User: The target is a HEPN domain-containing protein from Vibrio, possibly a single domain of it: MVAKPEDFLETAKRIIESENCSEADQRSAISRSYYAMYHKVLSILDKEPWTYSGRGCHASLITYLEKDSANEESIEQSQLRRLSYLLKQSRDSRVLSDYKLEKEVSPELVKMSILTAEKCIDLADQLANTSGNNSSAG

The starting binder is an antibody Fv: VH: QVQLVQSGAEVKKPGASVKVSCKASGYTSNVYNMNWVRQAPGQGLEWMGEINPLFGNTYYDEKFQGRVTMTRDTSISTAYMELSRLRSDDTAVYYCARLQQFLGGSFDYWGQGTTVTVSS VL: DIQMTQSPSFLSASVGDRVTITCRASQSVSSWLAWYQQKPEKAPKRLIYKASTLDSGVPSRFSGSGSGTEFTLTISSLQPEDFATYYCQQDFYGPYTFGQGTKLEIK

Where do they meet?

Advisor: On a mostly helical surface. The heavy chain (HC) covers target Y85, D92 and the stretch from E108 to M112, while the light chain (LC) faces target R82, L115, K119, D122 and L123. Every statement about binding comes from a prediction, and the structures too are computed rather than measured. Numbering is sequential along each chain, and residues without HC or LC belong to the target. The template is the best design so far.

User: What does HC Y59→L do to the starting template?

Advisor: Predicted binding is reduced. Leucine still rests against Y85, but it may be a poorer partner for that ring than another aromatic. Elsewhere, LC S28 loses a hydrogen bond to Q126.

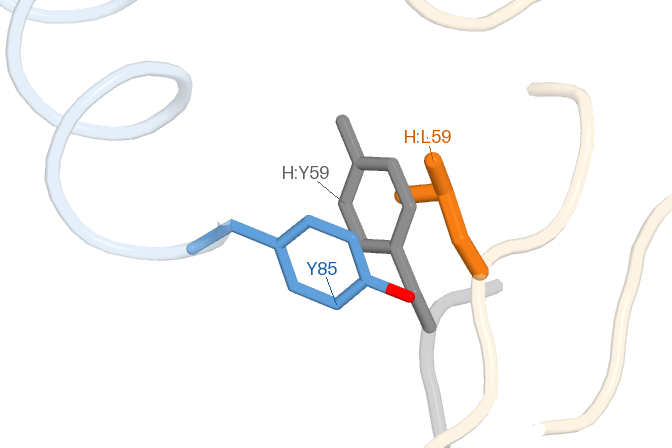
HC Y59→L beside target Y85, with the old side chain gray, the new one orange and target residues blue. Dashes in these pictures mark polar contacts in a single prediction; the discussion ignores those that don't recur across predictions.

User: What about HC Q101→A with LC G94→A?

Advisor: This candidate is a better predicted binder and becomes the template. HC A101 keeps the contact with M112, so glutamine's long polar side chain seems unnecessary. LC A94 only grazes R82, to which glycine makes a backbone hydrogen bond. These contacts do not explain the gain, and neither substitution can be credited alone.

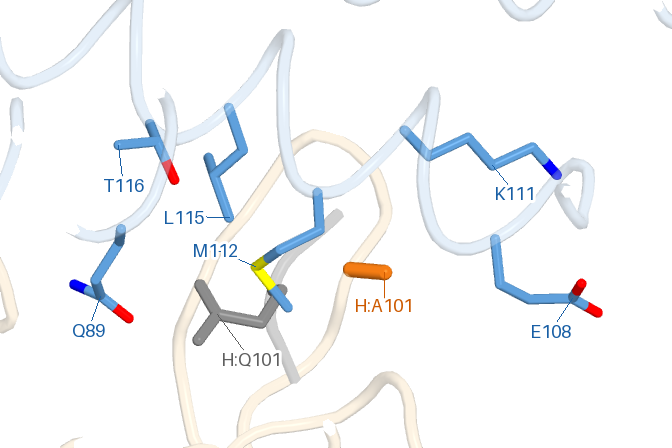
HC Q101→A among target residues including K111, M112 and L115.

User: And HC G105→E with LC S30→K?

Advisor: The calculation strongly disfavors the pair. LC K30 replaces serine's hydrogen bond to D122 with a salt bridge, but HC E105 finds no stable partner where glycine brushes L115 and K119. An unpaired charge or the loss of glycine's flexibility may outweigh the bridge.

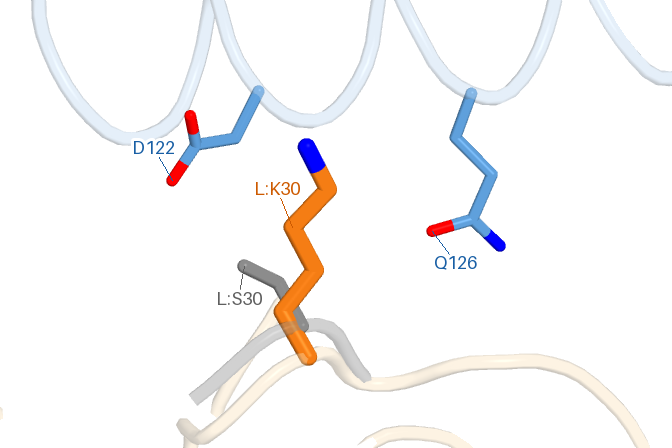
LC S30→K with target D122 and Q126.

User: How does HC Y59→R fare?

Advisor: Its predicted effect is negative. Arginine lies against Y85 as tyrosine does, but the binder shifts, and HC V31, HC L54 and HC F55 lose contacts with E108, L109 and S93, respectively. Tyrosine may help seat the heavy chain.

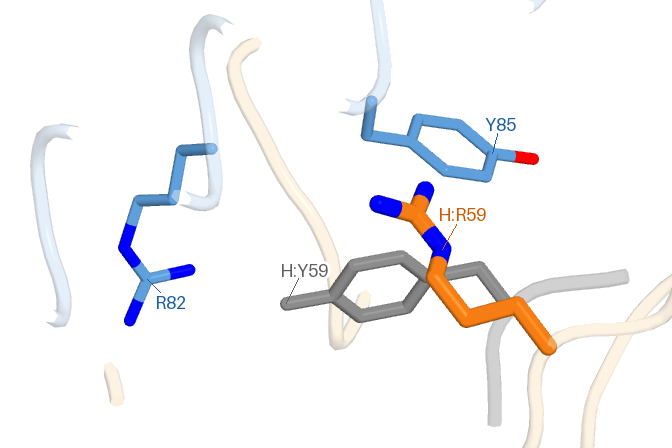
HC Y59→R with target R82 and Y85.

User: What happens with LC F92→L?

Advisor: Predicted binding is improved, making this the template. Leucine sits against D122 and L123 just as phenylalanine does. Meanwhile HC N33 takes over from HC E50 in hydrogen bonding to Y85, and HC E50 forms a salt bridge with R82. The smaller hydrophobic side chain perhaps lets both chains settle better.

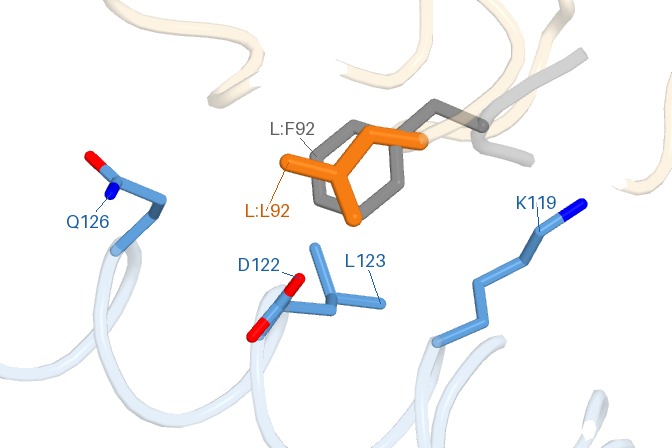
LC F92→L with target K119, D122, L123 and Q126.

User: And HC Y59→R on this template?

Advisor: It is a much poorer predicted binder. Tyrosine here touches both R82 and Y85. Arginine does too, but it puts a positive charge beside R82, and the HC E50 salt bridge disappears. Repulsion probably adds to the cost of losing the ring.

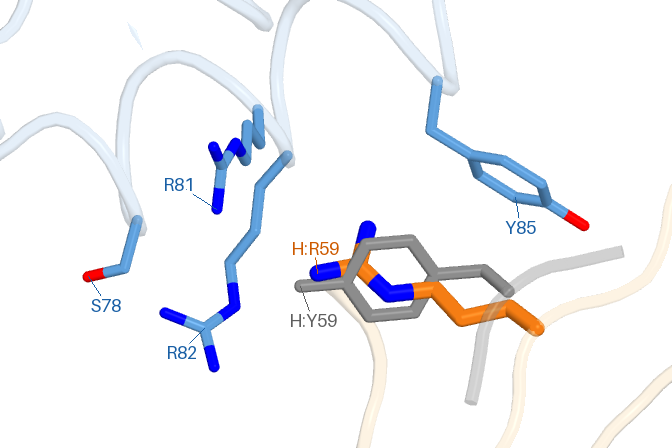
HC Y59→R with target S78, R81, R82 and Y85.

User: What about HC N33→G with HC Y59→K?

Advisor: By the model, this candidate is far less likely to bind. HC G33 cannot supply asparagine's hydrogen bonds to Y85 and Q89, and HC K59 keeps tyrosine's contact with Y85 but not with R82. Either loss could be responsible.

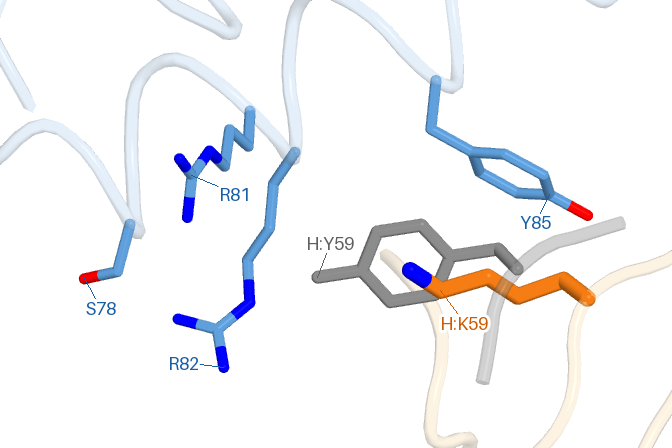
HC Y59→K with target S78, R81, R82 and Y85.

User: How do LC W32→N and LC A94→G do together?

Advisor: Predicted binding is sharply reduced. Tryptophan spreads across L115, E118 and K119 while hydrogen bonding to D122. Asparagine bonds to K119 and D122 but lacks that broad face, and LC G94 gives up most of alanine's contact with R82. Polar bonds apparently do not make up for the lost packing.

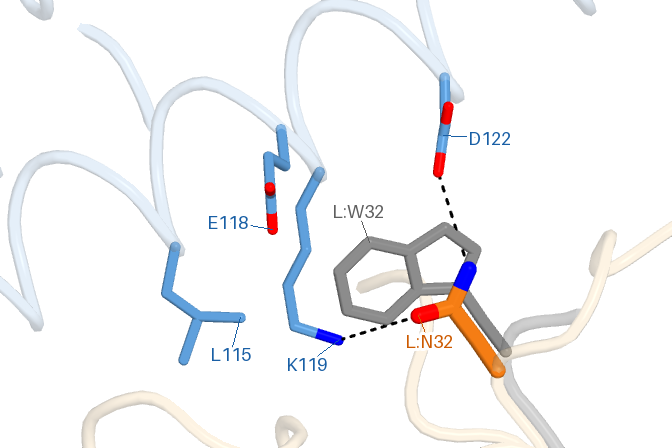
LC W32→N with target L115, E118, K119 and D122.

User: And HC Y59→F with LC L92→D?

Advisor: The predicted effect is strongly negative. LC D92 makes a backbone hydrogen bond to K119, but it loses leucine's packing and brings a negative charge close to D122. HC F59 retains Y85 but lets go of R82, and the binder moves. Repulsion between the acids is a plausible cause, though the missing tyrosine hydroxyl may also matter.

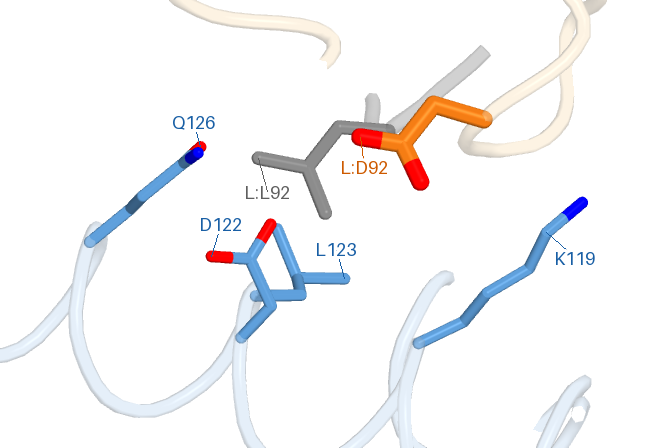
LC L92→D with target K119, D122, L123 and Q126.

User: What comes of HC N57→Y with HC L99→Y?

Advisor: The calculation favors this candidate, which becomes the template. HC Y57 keeps asparagine's contact with Y85 and hydrogen bond to D92, while also lying along K88, Q89 and D92 and bonding to R91. HC Y99 trades leucine's contact with M112 for one with L115 and a hydrogen bond to K119, although LC D91 loses its salt bridge to that lysine. A ring with a polar tip seems suited to both patches, but their contributions cannot be separated.

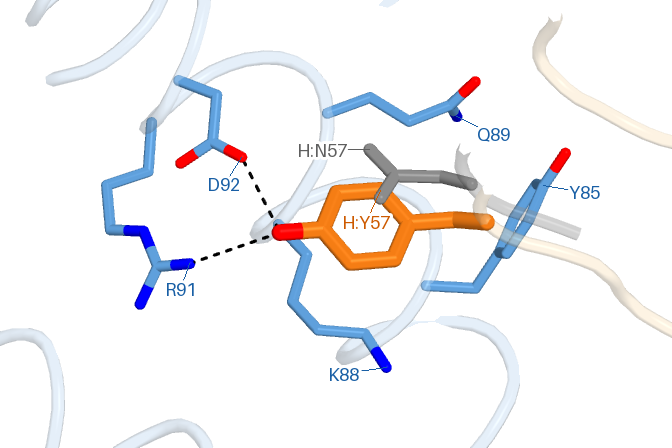
HC N57→Y with target Y85, K88, Q89, R91 and D92.

User: How about HC F102→D with LC L92→Y?

Advisor: That gives a far poorer predicted binder. HC D102 hardly reaches K111, against which phenylalanine packs, and forms no salt bridge despite its opposite charge. LC Y92 keeps leucine's contacts and adds hydrogen bonds to Q126 and the backbone of D122 and L123, yet HC N33 loses its bond to Y85 and HC E50 its bridge to R82. The cost may lie in removing one ring, adding the other, or both.

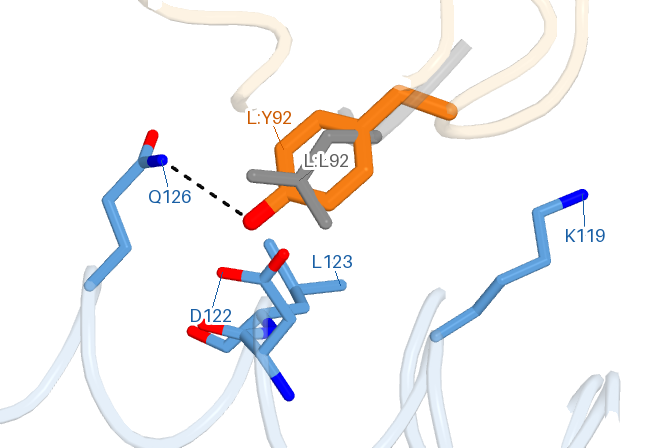
LC L92→Y with target K119, D122, L123 and Q126.

User: And HC F55→N with HC Y99→L?

Advisor: Predicted binding is greatly reduced. HC F55 covers Q89, D92 and S93, and HC Y99 engages L115 and K119, whereas neither replacement holds a lasting contact. Both seem too small to fill the space the rings leave.

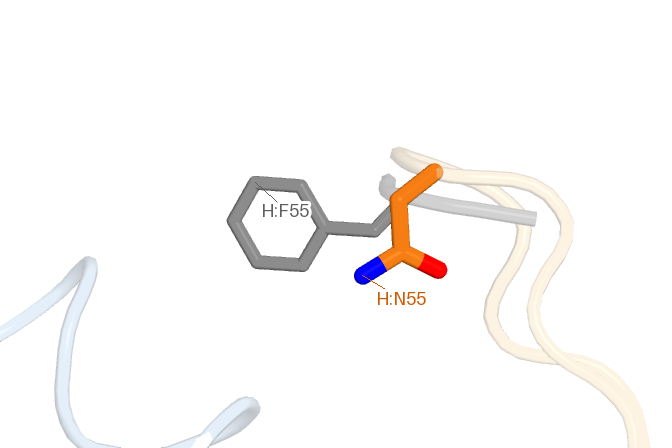
HC F55→N, with the old binder laid onto the new pose and no target residue near enough to draw.

User: What does HC Q100→S do?

Advisor: Predicted binding is essentially unchanged, so the template stays. Glutamine only skims L115, and serine skims M112 and L115, suggesting that this side chain contributes little. Neighboring HC A101 loses its backbone hydrogen bond with M112 at no evident cost.

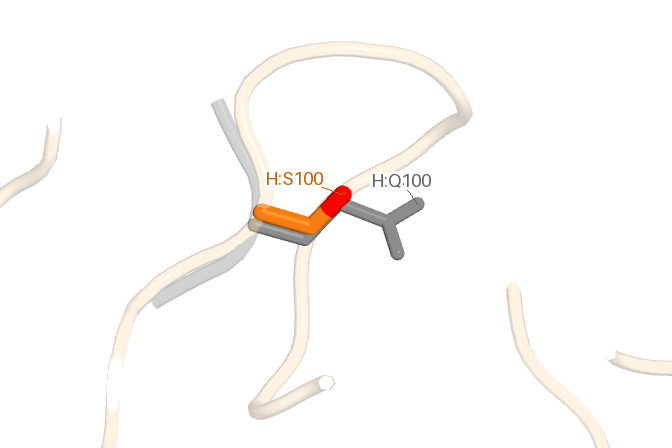
HC Q100→S, with no target residue near enough to draw.

User: What about HC F55→L with HC Y57→N?

Advisor: The model makes this candidate much less likely to bind. HC L55 still meets Q89 and D92 but no longer S93. HC N57 loses tyrosine's hydrogen bonds to R91 and D92 and has only glancing contact with Y85 and K88. This stretch of helix appears to prefer broad aromatic cover.

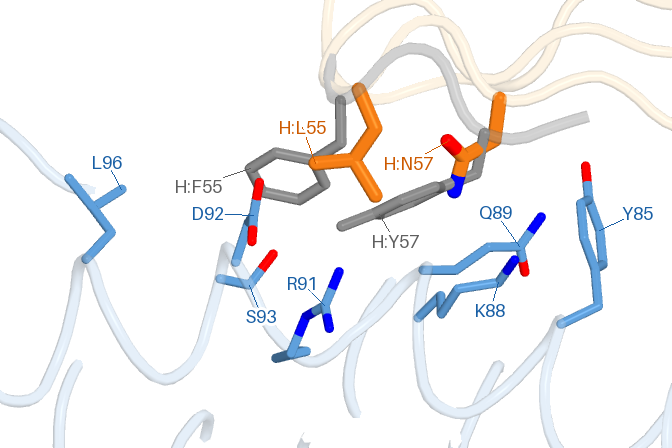
HC Y57→N and HC F55→L with target residues including Y85, K88, Q89, R91, D92 and S93.

User: And HC Y99→E with HC F102→Y?

Advisor: The pair is disfavored by the calculation. HC E99 turns the hydrogen bond to K119 into a salt bridge but leaves L115, while HC Y102 meets K111 as phenylalanine does. Lost packing against L115 is the more visible explanation, though it is not isolated here.

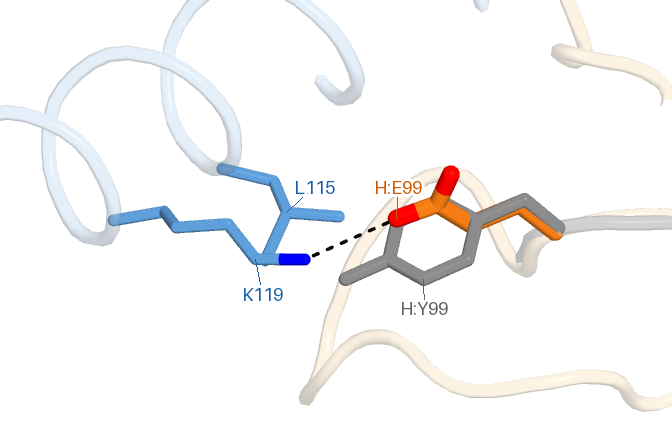
HC Y99→E with target L115 and K119.

User: How does HC N33→A fare with LC L92→V?

Advisor: The predicted effect is large and negative. In the template, HC N33 hydrogen bonds to Y85 and Q89, and LC L92 rests on D122 and L123. Alanine lacks the amide and valine has less reach, but the model cannot place this candidate reliably, so there are no new contacts to interpret.

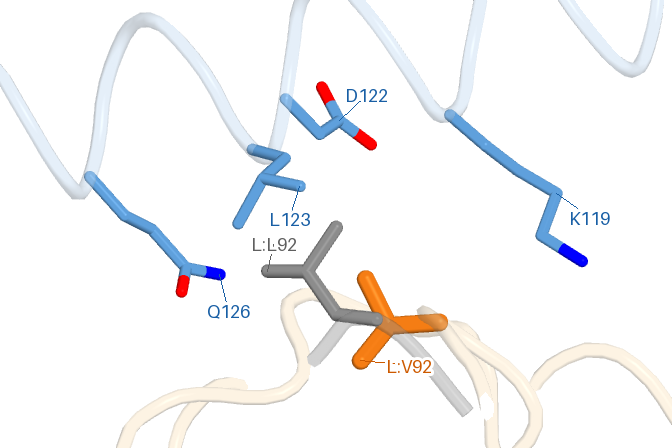
LC L92→V with target K119, D122, L123 and Q126.

User: Which design is best overall?

Advisor: The template carrying HC N57→Y, HC L99→Y, HC Q101→A, LC F92→L and LC G94→A. It is a far better predicted binder than the start, with a confidently modelled interface: VH: QVQLVQSGAEVKKPGASVKVSCKASGYTSNVYNMNWVRQAPGQGLEWMGEINPLFGYTYYDEKFQGRVTMTRDTSISTAYMELSRLRSDDTAVYYCARYQAFLGGSFDYWGQGTTVTVSS VL: DIQMTQSPSFLSASVGDRVTITCRASQSVSSWLAWYQQKPEKAPKRLIYKASTLDSGVPSRFSGSGSGTEFTLTISSLQPEDFATYYCQQDLYAPYTFGQGTKLEIK

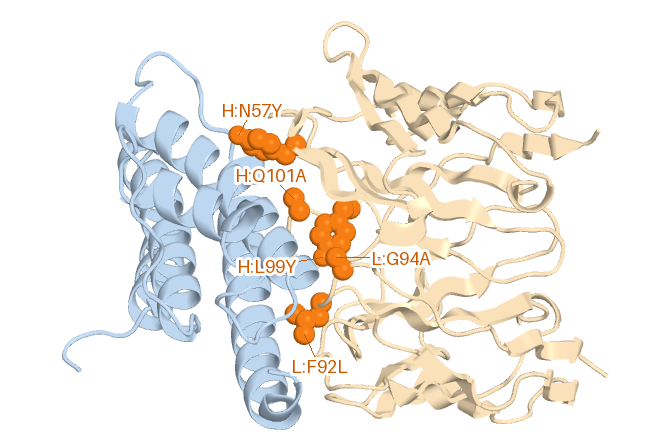
The whole final complex, with the target pale blue, the binder pale orange and side chains that differ from the start as orange spheres.

User: What does this target want from a binder?

Advisor: The predictions favor aromatic side chains laid along its helices, often with a hydrogen bond as well. On one side, HC F55, HC Y57 and HC Y59 cover the surface from R81 to S93, supported by the amide of HC N33 at Y85 and Q89 and the acid of HC E50 at R82. On the other, HC Y99, HC F102 and LC W32 cover K111 to D122. Much of this rests on paired substitutions, so individual shares are uncertain.

Larger is not always favored: leucine outranks phenylalanine at LC 92, alanines at HC 101 and LC 94 are favored as a pair, and HC 100 tolerates serine. The predictions argue against like charges beside R82 or D122, against shrinking the aromatic side chains that carry the interface, and against assuming that a new salt bridge or hydrogen bond will repay lost packing.